Biochemist: How does a binder grip a surface where exposed hydrophobic side chains lie among acids, whose charges are costly to bury? That is the problem this PCRF domain-containing protein poses for a 67-residue minibinder.

The target is: MVVTVDDIKAFEKLKLISQIAPVKERISSFERKHGCRLKAFEERLKQLPEDFERWDDFIEWKAYADSLKDLESRLKKIEDATDFRIAPG

The starting binder is: GMSPEERFKYKVVAYLHGTALPELREEVENGEITAEEARRLARLILKELIEIAEKSSFKEIKDFLLQ

Backbone model:
């Protein structure tokens, strides 16, 4: 069986989509836990007493946010390189 | 077994190391370095980050992250 470049790109697209969903869910769970978005949480941290649990959450949340940005950028590159047409409704 | 401060420091190291990986990937894609060079740089960056974190106070790390 011969694997083509198009087969590789399709597989990579599916892999990225499967990675994005759980990353979005983790970000949502942090938003629910703290009742705000990441930027607002960061501003709160500047004014709150030191608490390692809050800072652990901050660094993890930041990591997921950066990961989502990278994953979405990589997905967009694949989608821009592929000639797609909108299917008739 | 790890103290709360140690756990936080290693999470910061993992985070900062992870921010360097997309940049190394781009340099390989652009032909600026080879994949082998990128792997060596990634290992060196990790080692340096561990050393810096071990010598840094929580306040210093906090100030760096919030700038």
């Amino acid at each position: 069986m011969v694997v083509t470049v198009d087969d590789i790109k399709a597989f990579e697209k599916l892999k990225l989509i499967s990675q994005i969903a759980p990353v979005k869910e983790r970000i949502s769970s942090f938003e629910r836990k703290h009742g705000c978005r990441l930027k607002a949480f960061e501003e709160r941290l500047k004014q709150l007493p030191e608490d390692f649990e809050r800072w652990d959450d901050f660094i993890e949340w930041k990591a997921y946010a950066d990961s989502l940005k990278d994953l979405e950028s990589r997905l967009k590159k694949i989608e821009d390189a592929t000639d797609f047409r909108i299917a008739p409704g | 077994g790890m103290s709360p401060e140690e756990r936080f420091k290693y999470k910061v190291v993992a985070y900062l190391h992870g921010t360097a990986l997309p940049e190394l990937r781009e340099e390989v894609e652009n032909g600026e370095i080879t994949a082998e060079e990128a792997r060596r740089l990634a290992r060196l960056i990790l080692k340096e980050l561990i050393e810096i974190a071990e010598k840094s106070s929580f306040k210093e790390i906090k100030d760096f992250l919030l700038q």

Structural biologist: All structures and outcomes here are computed predictions, with no experimental measurement behind them. The mostly helical target site offers hydrophobic F52, W55 and I59 among acidic E50, D56, E60, D66 and D70. The binder meets it with helices 1 and 3. Each step applies swaps to the working design, the best binder so far.

Biochemist: What happens with F8G, K11F and R25K in helix 1, plus L65F in helix 3?

Structural biologist: The variant ranks far lower and is dropped. Binder F8 and L65 originally touch target W55, while binder K11 pairs with target D56 and E60. No reliable pose emerges, so the loss of a ring and those salt bridges is only a plausible cause.

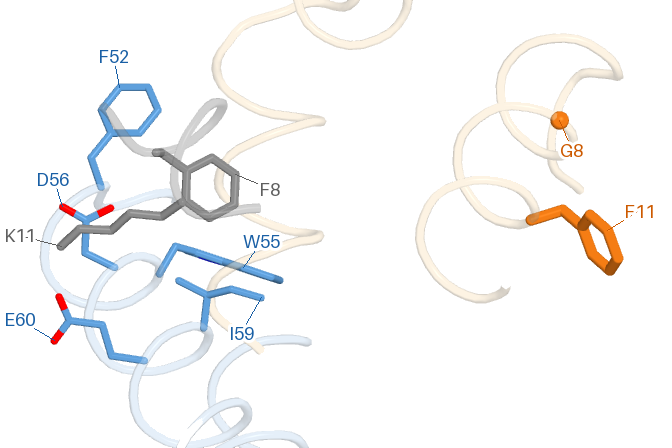
K11F and F8G overlaid on the earlier pose, with old side chains gray, new ones orange, and target residues, including W55, D56 and E60, blue. In every panel, a dashed line is a polar contact in that particular model; some don't hold up in repeat predictions, and the text doesn't count them.

Biochemist: And F8Y with R25E, both in helix 1?

Structural biologist: Predicted affinity falls sharply, and the binder's placement is uncertain. Tyrosine would bring a polar hydroxyl near target W55, while glutamate would face target D70, formerly the arginine's salt-bridge partner, with a like charge. Either could be responsible.

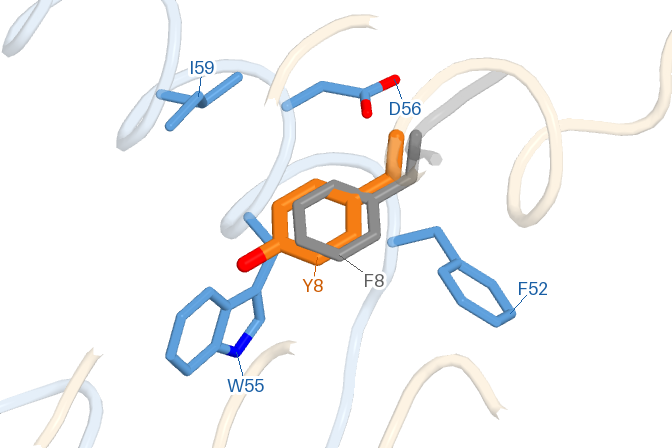
F8Y overlaid on the earlier pose near target F52, W55, D56 and I59.

Biochemist: How about R7K, Y15I, F58I and L66F?

Structural biologist: That set ranks far lower, with no dependable pose. Binder Y15 normally lies against target I59, K62 and A63 and hydrogen-bonds to D66, a bond isoleucine's side chain cannot make. Binder F58 also gives up its ring beside target F52 and W55, so the blame cannot be assigned.

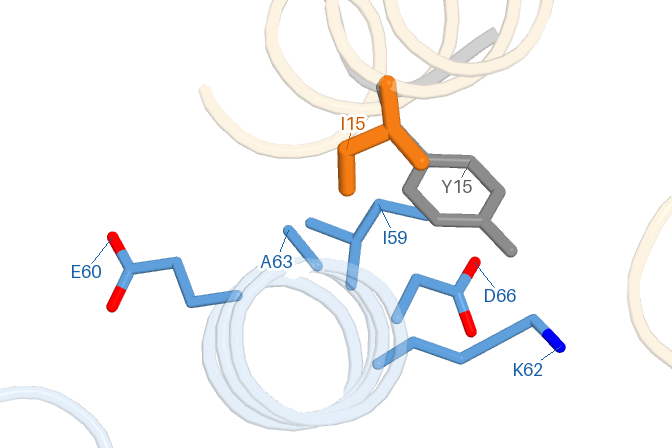
Y15I on the earlier pose beside target I59, K62, A63 and D66.

Biochemist: What if Y15I comes with R7D, K11W and K62L?

Structural biologist: Predicted affinity is again far lower, and the starting binder remains the working design. The new contacts are unresolved, but both replaced lysines form salt bridges, to target E50, D56 and E60 between them. Removing them while adding an acid near D56 probably suits this acidic surface poorly.

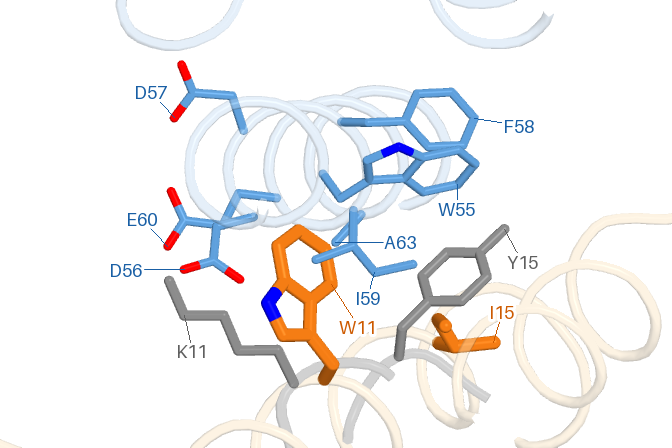
Y15I and K11W on the earlier pose near target D56, I59, E60 and A63.

Biochemist: What does T19K do in helix 1?

Structural biologist: Predicted affinity rises, and the swap joins the working design. Threonine only grazes target D66, whereas the longer, positive lysine reaches it to form a salt bridge, the likely source of the gain. Binder P22 also settles against target D70.

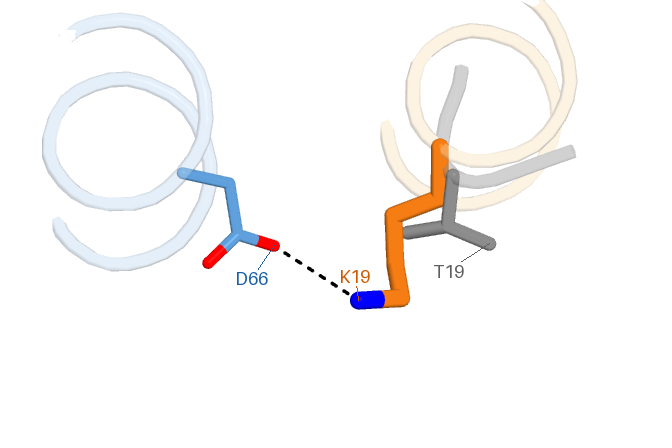
T19K beside target D66.

Biochemist: And F58W, in the binder's helix 3?

Structural biologist: It is predicted to be harmless but no better, so phenylalanine stays. Tryptophan keeps the packing against target E50, F52 and W55 and adds a hydrogen bond to E50. Either ring seems to serve, and the new bond may merely replace one to water.

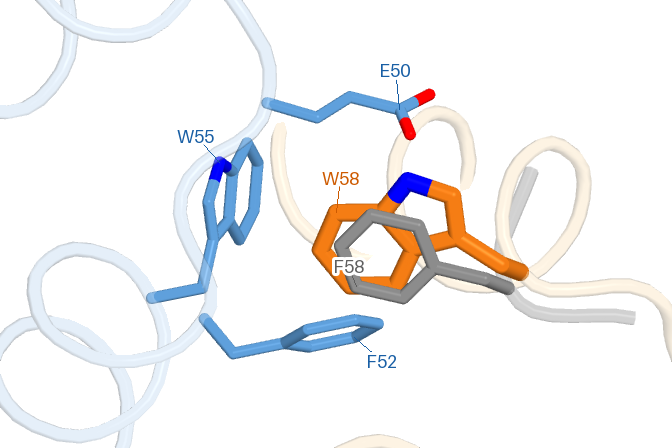
F58W among target E50, F52 and W55.

Biochemist: How do G1N, E5L, K11L and P22I fare?

Structural biologist: Together they rank higher, and all are carried forward. Binder residue 1, in a loop, makes no lasting contact either way. In helix 1, L5 offers target F52 a hydrophobic partner in place of an acid. Binder L11 loses the lysine's salt bridges but still rests on target D56, I59 and E60. Binder I22 touches target D70 as proline did, and may steady the helix. No swap can be credited alone, and the gain comes despite binder E26 moving near the like-charged D70.

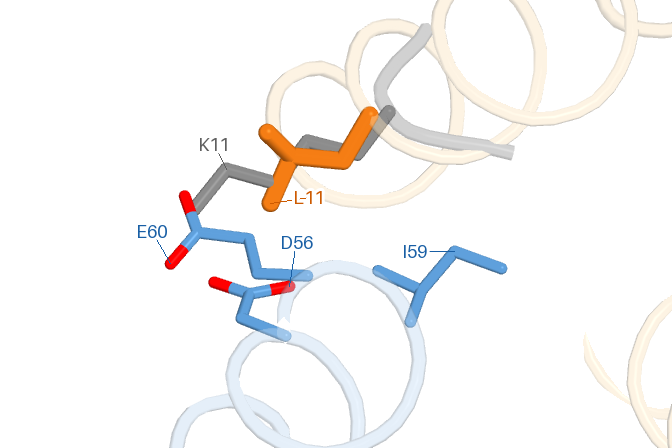
K11L against target D56, I59 and E60.

Biochemist: What about Y15R, K19L, F58M and K62E?

Structural biologist: Predicted affinity falls steeply, leaving no trustworthy pose. The binder loses two packing rings and the lysines that pair with target D66 and E50. Glutamate at binder position 62 might also repel E50, though this step cannot separate the effects.

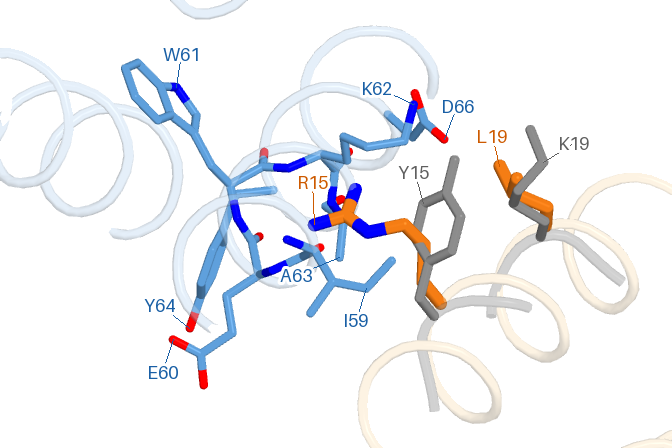
Y15R and K19L on the earlier pose near target I59, K62, A63 and D66.

Biochemist: And R7Y in helix 1 with K62N in helix 3?

Structural biologist: The pair is predicted to be very harmful. In the working design, binder R7 now bridges to target D56, while binder K62 pairs with target E50 and lies against W55. Neutral replacements cannot keep those charge pairs, a likely explanation, although the variant's pose is uncertain.

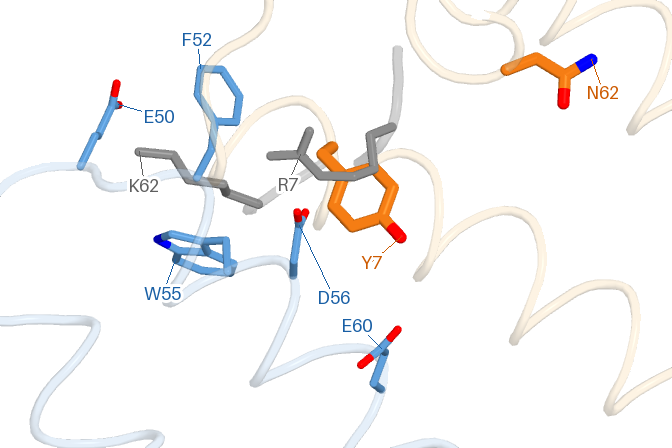
K62N and R7Y on the earlier pose near target E50, W55 and D56.

Biochemist: What comes of L66M in helix 3?

Structural biologist: It ranks about the same and is not kept. Leucine nestles against target E42, K46, W55 and F58. Flexible methionine covers the same residues and also reaches target L45, apparently without benefit.

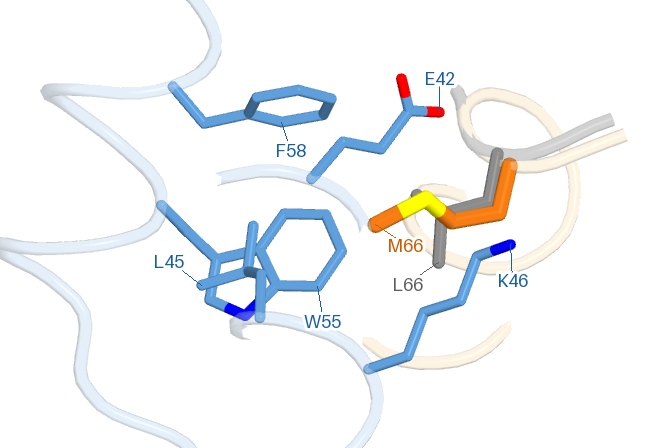
L66M beside target E42, L45, K46, W55 and F58.

Biochemist: And F8S on its own?

Structural biologist: Predicted affinity is far lower, and the binder has no convincing placement. Its F8 rests on target F52 and W55, surfaces that a small, polar serine could hardly cover. This isolates position 8, and suggests that glycine there contributed to the earlier loss.

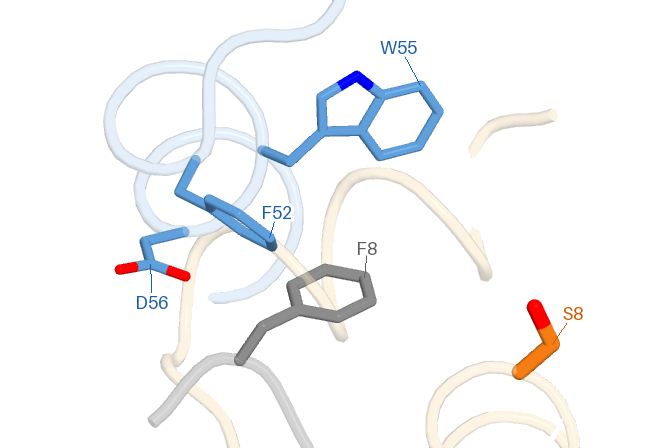
F8S on the earlier pose near target F52, W55 and D56.

Biochemist: What if F58W is combined with K62H?

Structural biologist: That ranks far lower, without a reliable pose. Since tryptophan alone was tolerated in an earlier working design, suspicion falls on the histidine. Shorter and mostly neutral, it would struggle to replace the lysine's salt bridge to target E50.

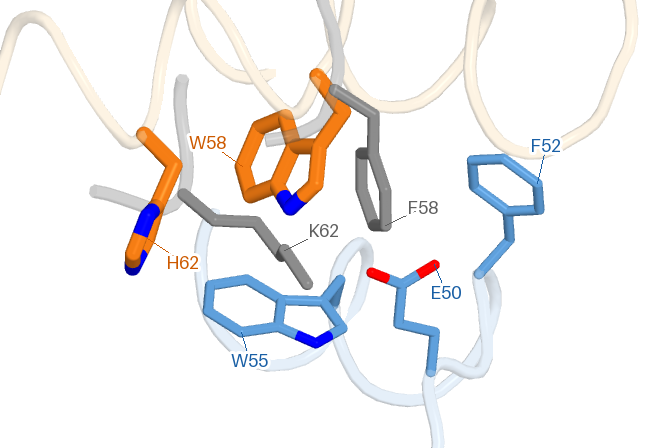
F58W and K62H on the earlier pose near target E50, F52 and W55.

Biochemist: How about L11K and K19T, which restore two starting residues?

Structural biologist: Predicted affinity falls, so binder L11 and K19 stay. Lysine at 11 regains a salt bridge to target E60, but threonine only brushes target D66, and binder R7 loses its bridge to target D56. This fits the earlier benefit of T19K, without showing whether leucine itself is better at 11.

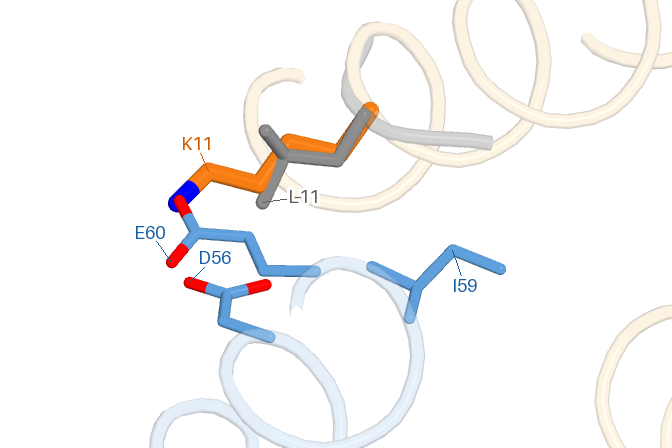
L11K beside target D56, I59 and E60.

Biochemist: What do Y10K and G18M do in helix 1?

Structural biologist: They are predicted to be helpful together, and both enter the working design. Binder position 10 has no persistent target contact before or after. Methionine at 18 reaches target A63, where glycine offered nothing, and binder Y15 gains packing against target D66. Added hydrophobic contact, a steadier helix or extra positive charge could each contribute.

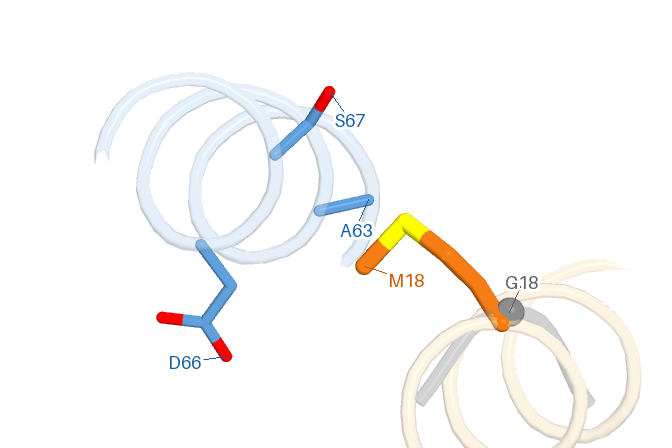
G18M near target A63, D66 and S67.

Biochemist: And R7F, I22L, R25Q and F58L?

Structural biologist: The variant ranks far lower, and its contacts cannot be read with confidence. It removes the arginines that pair with target D56 and D70, along with the ring against target F52 and W55. Any of these losses might matter, as might the reshaped side chain at binder position 22.

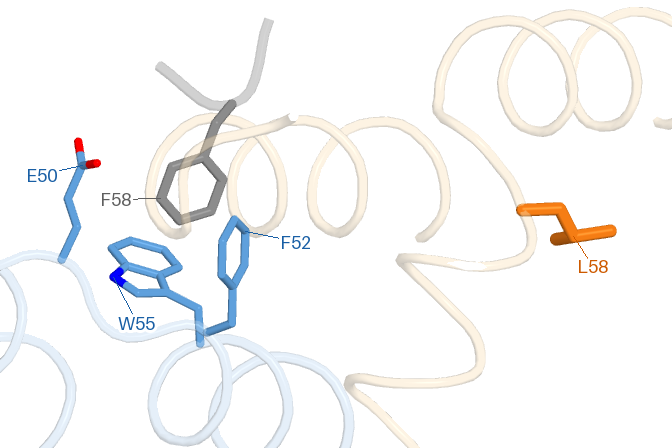
F58L on the earlier pose near target E50, F52 and W55.

Biochemist: How does F8T with Y15F fare?

Structural biologist: Predicted affinity falls a long way. Threonine trades the ring's packing on target W55 for a hydrogen bond to D56. Binder F15 still covers target I59, K62 and A63, but lacks the hydroxyl that bonds to D66, and binder L11 slips off target I59 and E60. Given F8S, position 8 could explain much of this, so the hydroxyl's value remains open.

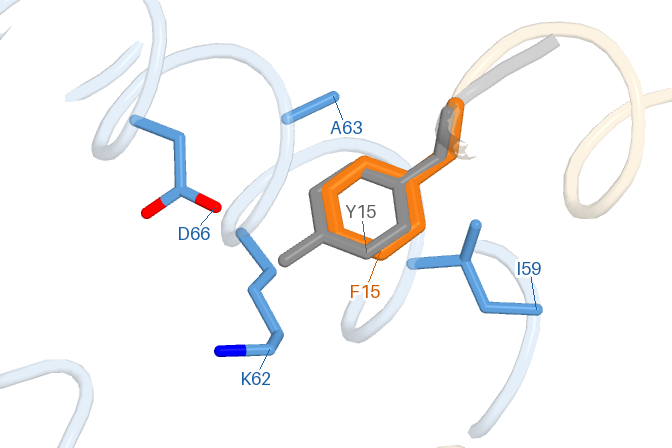
Y15F beside target I59, K62, A63 and D66.

Biochemist: What about L21K in helix 1?

Structural biologist: Predicted affinity is essentially unchanged, and leucine stays. Neither side chain keeps a steady contact with the target, which probably explains the tolerance.

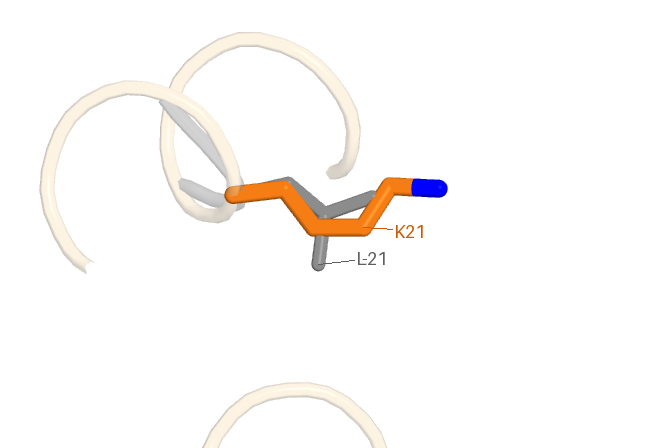
L21K, with no target residue close enough to be drawn.

Biochemist: Which design comes out best overall?

Structural biologist: The one carrying G1N, E5L, Y10K, K11L, G18M, T19K and P22I. It ranks far higher than the start, and its interface is predicted with confidence.

Its sequence is: NMSPLERFKKLVVAYLHMKALIELREEVENGEITAEEARRLARLILKELIEIAEKSSFKEIKDFLLQ

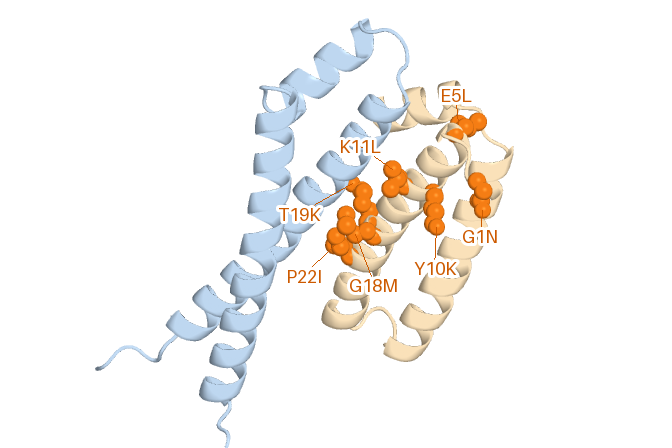
The whole final complex, with the target pale blue, the binder pale orange, and side chains that differ from the start as orange spheres.

Biochemist: So what does this target want from a binder?

Structural biologist: The predictions favor hydrophobic packing bordered by positive charges. On binder helix 1, that means phenylalanine at 8 against target W55, with P4 and L5 on target F52, and L11 and V12 on target I59. Further along, binder Y15 spans target I59 to D66, and binder M18 covers target A63. On helix 3, they favor an aromatic ring at 58 and leucine or methionine at 66, joining binder L65 around target W55.

Around that core, binder R7, K19, R25 and K62 pair with target D56, D66, D70 and E50, respectively. Single swaps most directly support binder F8 and K19; most other preferences are inferred from contacts and combined swaps.

The predictions argue against small residues at binder position 8, and against combinations that strip the rings at 15 and 58 or make those bordering charges neutral or acidic. Position 11, however, can do without its charge, and an extra contact alone does not ensure higher predicted affinity.